The target is a toxin of the RelE/ParE family, from a type II toxin-antitoxin system of Lentisphaera.

Target sequence: MSNSYKLSNKATQDLIDIMNYTLEEWGSTQVEVYTEQLEHRLQSTSTFPDIGRKHPMLPSHIYYIAEGKHYIFYKKTKTGIEVLRLLHHSVDFIARLSDKL

The binding site spans a strand near the target's N-terminus and the two helices that follow it. The starting binder is a helical miniprotein of 73 residues that approaches this surface with its second and third helices.

Starting binder: SELERRIREEGRRILEAVRARGGTKRELIEAAVAYLQRIVELVPGPITVRMLLVAFEPLLEAEREAREEARRQ

Predicted starting complex, target first:
Amino acid sequence: MSNSYKLSNKATQDLIDIMNYTLEEWGSTQVEVYTEQLEHRLQSTSTFPDIGRKHPMLPSHIYYIAEGKHYIFYKKTKTGIEVLRLLHHSVDFIARLSDKL
Amino acid sequence: SELERRIREEGRRILEAVRARGGTKRELIEAAVAYLQRIVELVPGPITVRMLLVAFEPLLEAEREAREEARRQ
Repeated sequence: MSNSYKLSNKATQDLIDIMNYTLEEWGSTQVEVYTEQLEHRLQSTSTFPDIGRKHPMLPSHIYYIAEGKHYIFYKKTKTGIEVLRLLHHSVDFIARLSDKL
Repeated sequence: SELERRIREEGRRILEAVRARGGTKRELIEAAVAYLQRIVELVPGPITVRMLLVAFEPLLEAEREAREEARRQ
């Protein structure tokens, strides 16, 4: 059985927001390119979940990895990963996540 | 897949309906985002990045066609 990812409700909304913002700012070609890059990154991370980093201010089960302009926050699951958030590099993710995790 | 085909077809119907009533680019984007939200609610099982891209494809295709037409003029 192959490894897989799933998106939490919050991560799904993050992705919808990213797609909309990317379309408005950069156009349709960039949406396709970036979305395909995100898909590829999530598939590879589900296969090798230990590639992500941990942060001392976040709970120990939370990993993160960069793709393009965003950090991908995830936890490991039986079959791969669950994506928790997709946050832009400019976001102070420690402040954003430490209050809500 | 059959689910992806249905997602794409419904996205096209939504785009066509907005265009038929003279919708602006902003209205097209708003309709597409609303459609993405409905997919999250209605599709059983895990939502993937690919499903969301497939739903958005009709809008992306429309923007490419508009850009290509403008370049010819």

Everything said here about structure and binding is predicted from models of the target-binder complex, and none of it is measured.

In the starting model, Ile29, Val33, Leu36 and Val40 of the binder's second helix lie along target Leu23, Asn20, Ile16 and Thr12, respectively. The binder's third helix runs from target Tyr5, across Leu15 and Met19, to Val31 and Glu32. Every swap is made in the binder, and each design is compared with its parent, the best sequence up to that point.

## Design 1: position 60

The swap p.Leu60Trp is expected to hurt binding. In the parent, this third-helix leucine rests against target Ser28, Val31 and Glu32. Tryptophan keeps Ser28 and reaches Leu23 but gives up Val31 and Glu32, which suggests that its broad, rigid ring cannot settle where leucine does.

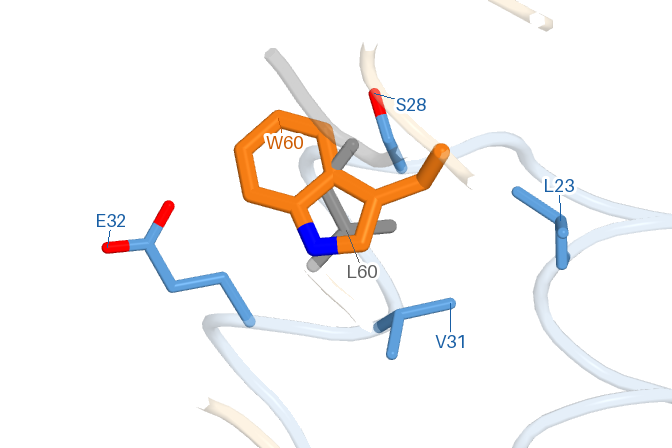
The p.Leu60Trp swap beside target Leu23, Ser28, Val31 and Glu32, with the old side chain in gray, the new one in orange and target residues in blue. The close-ups each come from a single predicted structure, whose polar contacts are dashed; a bond that most other predictions lack is treated as absent in the text.

## Design 2: position 56

With p.Phe56Tyr, predicted binding is essentially unchanged. The third-helix ring still lies against target Met19, Leu23 and Val31, and the added hydroxyl comes with a hydrogen bond to target Asn20. Binder Leu52, however, loses target Met19. Gain and loss may cancel, and phenylalanine stays.

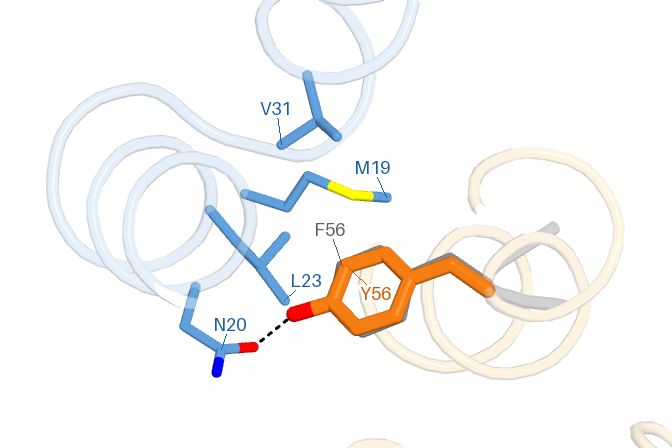
The p.Phe56Tyr swap with target Met19, Asn20, Leu23 and Val31.

## Design 3: position 57

The design carrying p.Glu57Leu is expected to be a stronger binder. The original third-helix glutamate has no lasting contact with the target, and leucine only grazes target Glu32. Binder Leu53 gains target Glu36, while binder Leu59 and Glu63 leave target Leu23. Removing a negative charge near an acidic surface may matter more than the small new contact. This design becomes the parent.

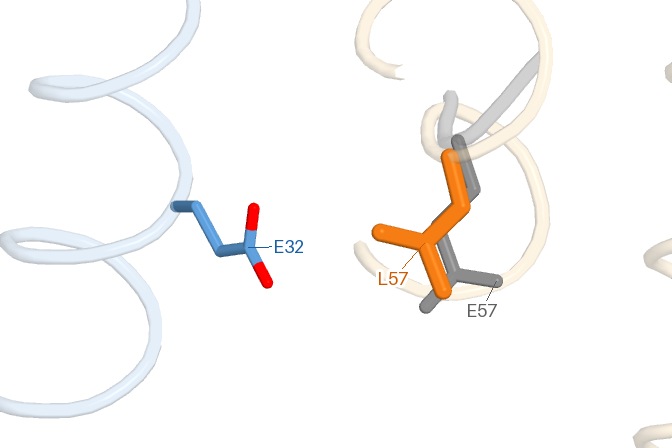
The p.Glu57Leu swap next to target Glu32.

## Design 4: position 50

A weaker binder is expected from p.Arg50Gln. The parent's arginine, early in the third helix, forms a salt bridge with target Glu36, whereas neutral glutamine merely brushes target Tyr5 and Glu39. Binder Ile29, Leu36 and Leu53 also lose contacts, although Leu59 regains one. The lost charge pair is the likeliest cause, and arginine is kept.

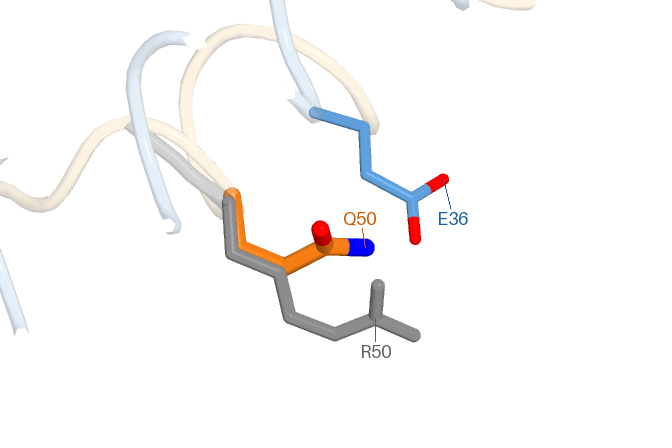
The p.Arg50Gln swap with target Glu36.

## Design 5: position 25

The swap p.Lys25Arg is expected to help. Neither side chain at this second-helix position holds a consistent contact with the target, and both are positively charged, so the contacts do not explain the gain. Arg25 joins Leu57 in the new parent.

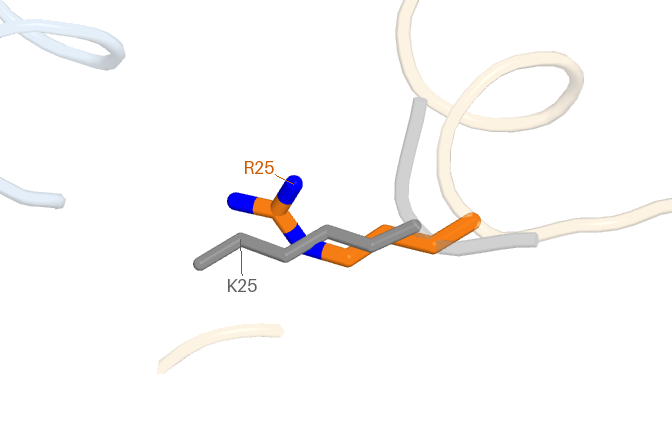
The p.Lys25Arg swap, with no target residue close enough to be drawn.

## Design 6: position 48

Introducing p.Thr48Ile is expected to weaken binding. Near the start of the third helix, threonine lies against target Tyr5, while the more hydrophobic isoleucine meets target Leu7 instead. Binder Val49 loses both its backbone hydrogen bond to target Tyr5 and its contact with Thr35, and binder Gln37 leaves target Ile16. New contacts farther along the helix, at binder Leu59 and Leu60, apparently do not compensate. The parent stands.

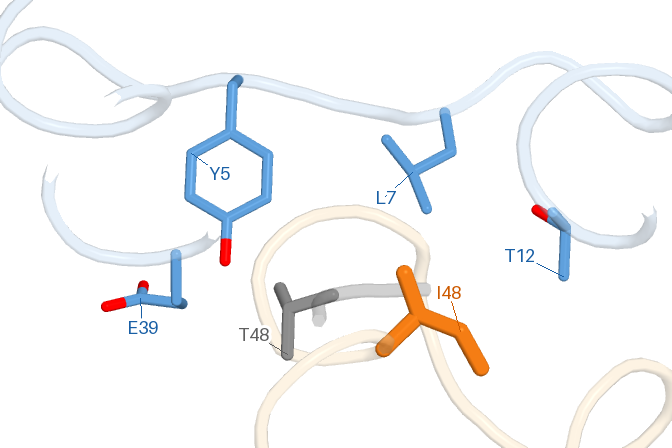
The p.Thr48Ile swap among target Tyr5, Leu7, Thr12 and Glu39.

## Design 7: position 47

The p.Ile47Glu design is expected to be a much weaker binder. Isoleucine lightly touches target Leu7 and Thr12, and glutamate engages neither. Binder Val33, Gln37 and Thr48 lose contacts as well. Damage this widespread suggests that the isoleucine helps brace the third helix against the second, a role poorly suited to a charged side chain. Ile47 is retained.

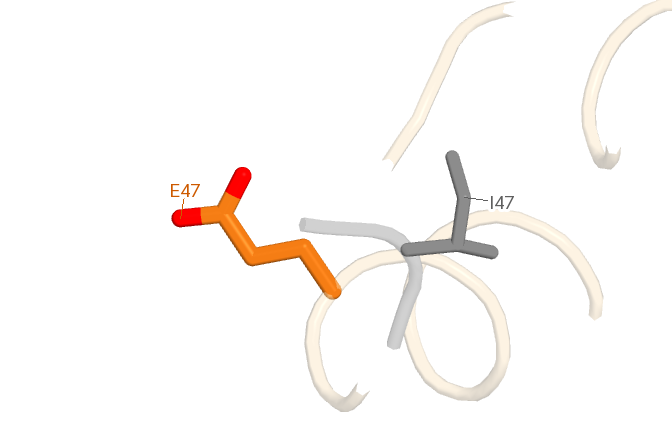
The p.Ile47Glu swap, with the old binder laid onto the new pose and no target residue close enough to be drawn.

## Design 8: position 42

The swap p.Leu42Asp is expected to make little difference. This position, late in the second helix, stays clear of the target with either residue, which probably explains why so large a chemical change is tolerated. The parent keeps leucine.

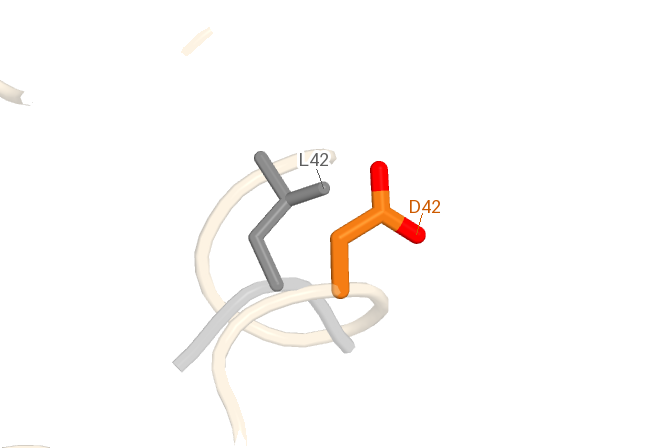
The p.Leu42Asp swap, with no target residue near enough to show.

## Design 9: position 57

Predicted binding stays about level with p.Leu57Ile. The parent's leucine now rests against target Glu32, and isoleucine touches it more lightly, while binder Leu59 picks up target Leu23. Either uncharged side chain of this size seems adequate, and leucine remains.

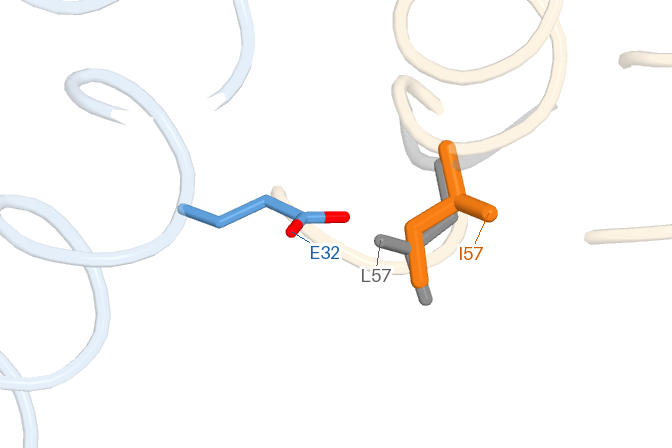
The p.Leu57Ile swap beside target Glu32.

## Design 10: positions 36 and 37

Together, p.Leu36Ile/p.Gln37Asp are expected to hurt considerably. In the second helix, Leu36 spans target Ile16 and Met19, but isoleucine reaches only Ile16. Gln37 also lies against target Ile16, whereas the shorter aspartate just skims it and Gln13. Binder Ile29, Val33 and Leu52 lose their contacts with target Leu23, Asn20 and Met19, respectively, despite some gains along the third helix. The second helix seems less well seated, but neither swap can be blamed individually. The pair is not carried forward.

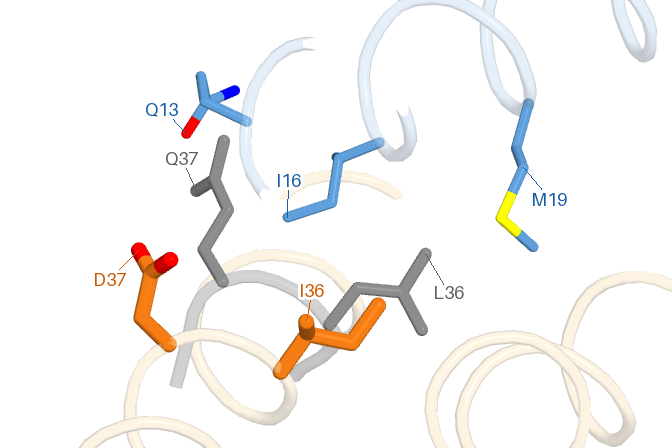
The p.Leu36Ile/p.Gln37Asp swaps with target Gln13, Ile16 and Met19.

## Design 11: position 53

With p.Leu53Tyr, the design is expected to be a weaker binder. Leucine, in the third helix, lies across target Glu32, Thr35 and Glu36. Tyrosine gives up Glu36, and binder Leu36 and Leu52 both part from target Met19, though binder Leu59 gains target Leu23. The larger ring may prop the surfaces apart, so leucine stays.

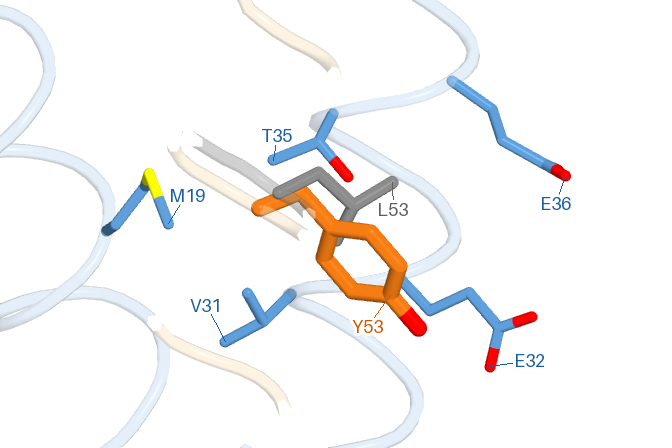
The p.Leu53Tyr swap with target Met19, Val31, Glu32, Thr35 and Glu36.

## Design 12: position 63

The charge reversal p.Glu63Lys is expected to hurt badly. Glutamate, late in the third helix, makes only glancing contact with target Leu23 and Ser28, while lysine lies more fully against Leu23. These contacts do not account for the loss. A disturbed charge balance among the binder's nearby arginines is one possibility. Glu63 is kept.

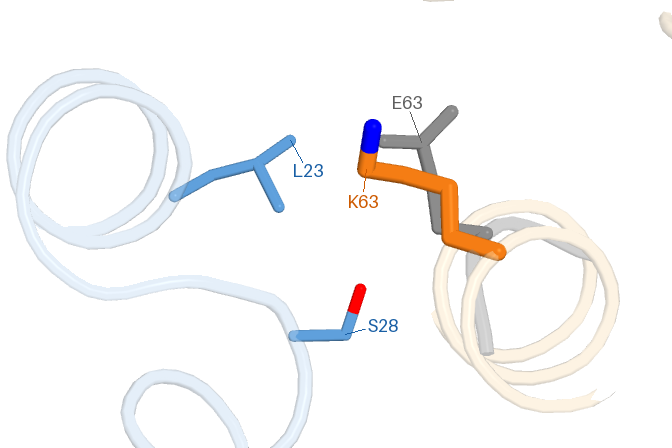
The p.Glu63Lys swap near target Leu23 and Ser28.

## Design 13: positions 37 and 48

The combination p.Gln37Asp/p.Thr48Ile is expected to give a stronger binder. Position 37 trades its contact with target Ile16 for a hydrogen bond to Asn9, and position 48 again moves from target Tyr5 to Leu7. The whole binder shifts on the target. Binder Ile29 passes from target Leu23 to Asn20, binder Leu36 passes from target Ile16 to Thr12, and binder Val33 leaves target Asn20. Binder Arg25 now forms a salt bridge with target Glu24.

The second helix has thus moved roughly one turn along the target. Because p.Thr48Ile alone is predicted to hurt the same parent, Asp37 makes the difference in that background, although it is never tested by itself. The two swaps plausibly support the new alignment together, and both enter the new parent.

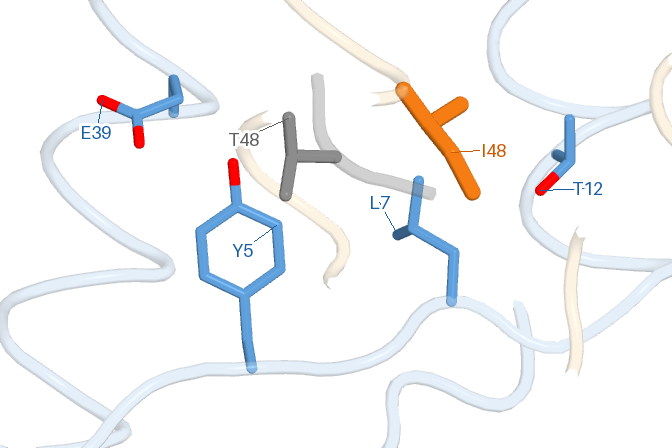
The p.Thr48Ile swap of this pair, with target Tyr5, Leu7, Thr12 and Glu39.

## Design 14: position 60

A far weaker binder is expected from p.Leu60Glu. In the shifted parent, Leu60 lies against target Asn20 and Leu23. With glutamate, the model cannot place the binder reliably, so no new contacts can be described. A negative charge probably suits neither hydrophobic Leu23 nor the adjacent target Glu24. Leucine is retained.

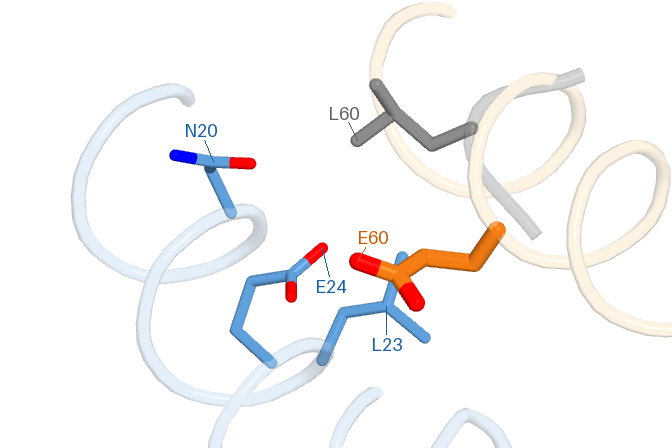
The p.Leu60Glu variant laid onto the parent's pose, with target Asn20, Leu23 and Glu24.

## Design 15: position 41

The swap p.Glu41Ser is expected to hurt severely. In the parent, this second-helix glutamate shares a hydrogen bond involving the backbone with target Lys6. With serine, the binder's placement becomes uncertain. Serine is short and less favorable in a helix, but without a dependable structure the cause remains open. The parent is unchanged.

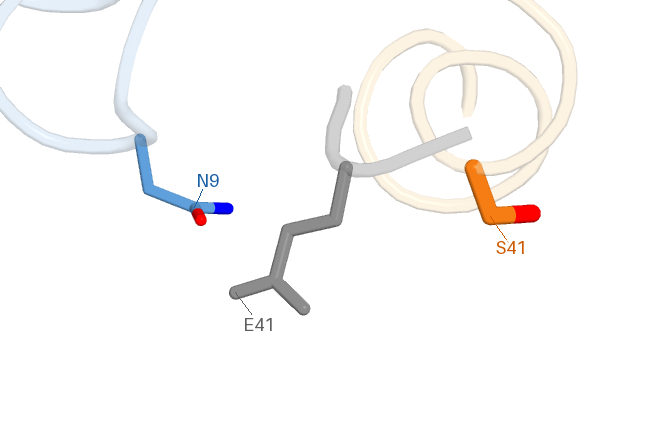
The p.Glu41Ser variant laid onto the parent's pose, with target Asn9.

## Design 16: position 32

With p.Ala32Ile, a much weaker binder is expected. Both side chains only graze target Ile16 from the second helix. Binder Val33 gains that residue, but in the third helix Phe56 loses it and Leu60 loses target Leu23. The extra bulk may crowd the space between the binder's helices and displace the third. Alanine stays.

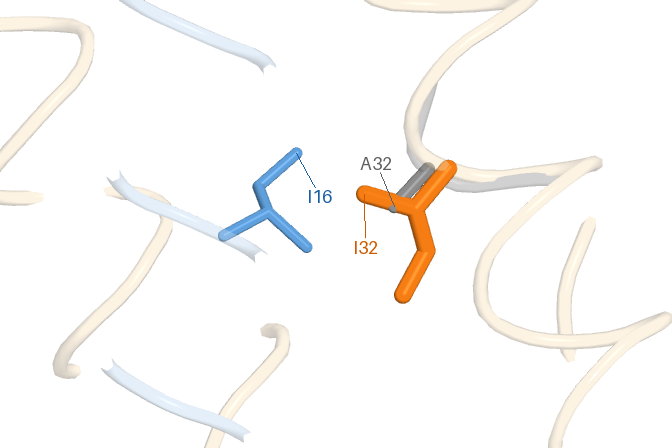
The p.Ala32Ile swap beside target Ile16.

## Design 17: position 57

Shortening the side chain with p.Leu57Ala is expected to hurt greatly. Since the shift, Leu57 has lain against target Leu23, Val31 and Glu32, and alanine reaches none of them. Binder Glu61 loses its hydrogen bond to target Ser28, and binder Val40 leaves target Leu7, although binder Phe56 and Leu60 find new partners. Position 57 appears to need hydrophobic bulk as well as the absence of a negative charge, and leucine is kept.

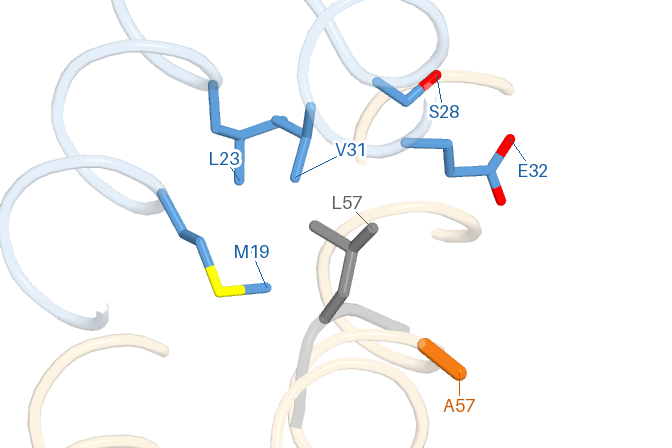
The p.Leu57Ala swap with target Met19, Leu23, Ser28, Val31 and Glu32.

## Design 18: positions 41 and 51

The p.Glu41Ser/p.Met51Ala design is expected to be a weaker binder. Serine preserves the backbone hydrogen bond with target Lys6, and binder Asp37 gains one with target Asn9. Position 51, in the third helix, is out of contact with the target before and after. The loss is milder than with p.Glu41Ser alone, so Ala51 seems to soften it, for reasons the contacts leave unclear. Neither swap is adopted.

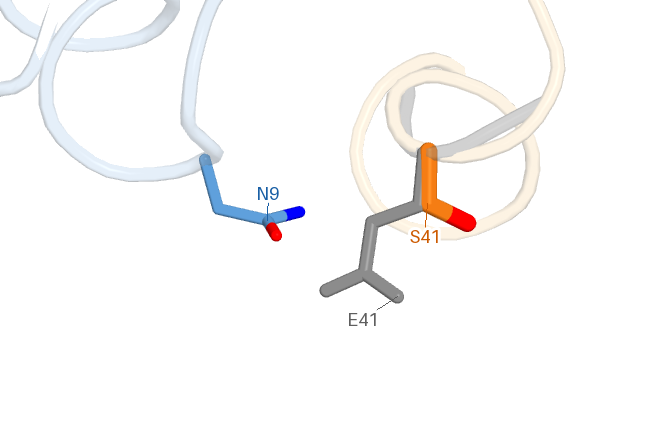
The p.Glu41Ser swap of this pair, with target Asn9.

## Design 19: positions 54 and 60

The pair p.Val54Ala/p.Leu60Asp is expected to weaken binding sharply. Position 54 stays off the target, while aspartate at 60 abandons target Asn20 and Leu23. Binder Arg25 loses its salt bridge to target Glu24, and binder Ile29 and Leu36 lose target Asn20 and Thr12, with other contacts forming instead. The result resembles that of p.Leu60Glu and casts suspicion on the acidic residue, though Ala54 may contribute. The parent is retained.

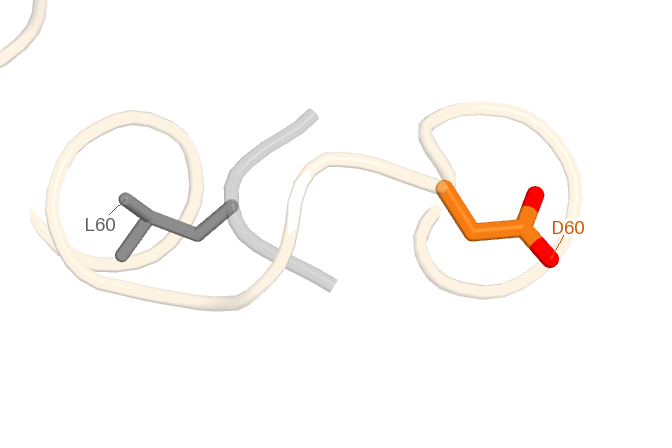
The p.Leu60Asp swap, with the old binder laid onto the new pose and no target residue close enough to be drawn.

## What the predictions favor

The best sequence overall is design 13, which carries p.Lys25Arg/p.Gln37Asp/p.Thr48Ile/p.Glu57Leu. It is expected to be a much stronger binder than the start, and its interface is modeled with confidence.

Final binder: SELERRIREEGRRILEAVRARGGTRRELIEAAVAYLDRIVELVPGPIIVRMLLVAFLPLLEAEREAREEARRQ

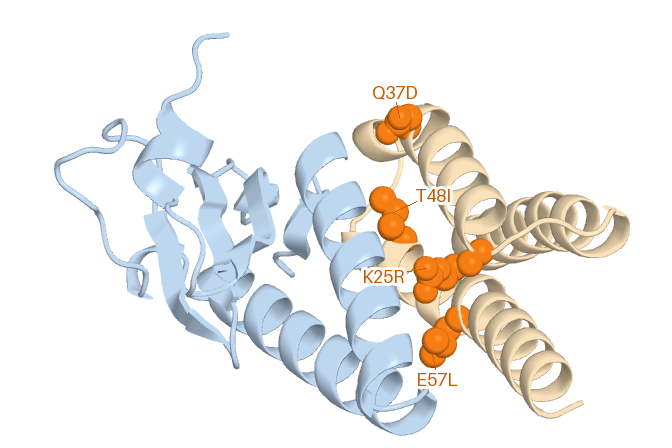
The whole final complex, with the target in pale blue, the binder in pale orange and side chains that differ from the start as orange spheres.

The predictions favor a hydrophobic third helix laid across the target's two helices. Binder Leu52 covers target Leu15, Ile16 and Met19, binder Phe56 meets target Ile16, and binder Leu53 lies against target Glu32 and Thr35. Binder Leu57 and Leu60 converge on target Leu23. Medium-sized aliphatic side chains do best at 53, 57 and 60, while position 56 accepts either phenylalanine or tyrosine in the earlier pose. Binder Pro46, Ile48 and Val49 cover Tyr5 and Leu7 of the target's strand, and Ile29, Val33, Leu36 and Val40 supply a second hydrophobic ridge.

Polar contacts frame this surface. At one end, binder Asp37, Glu41 and Gly45 hydrogen-bond to target Asn9, Lys6 and Tyr5, respectively. At the other, binder Arg25 and Arg67 pair with target Glu24, and binder Glu61 bonds to target Ser28. Asp37 and Ile48 are favored as a pair. The models also prefer arginine to glutamine at 50, and glutamate to lysine at 63, even though binder Glu63 ends up near the like-charged target Glu24.

The predictions argue against acidic residues at binder positions 47, 57 and 60, tyrosine at 53, tryptophan at 60, alanine at 57 and serine at 41. They also favor keeping position 32 small, probably so that the two binding helices can meet the target together.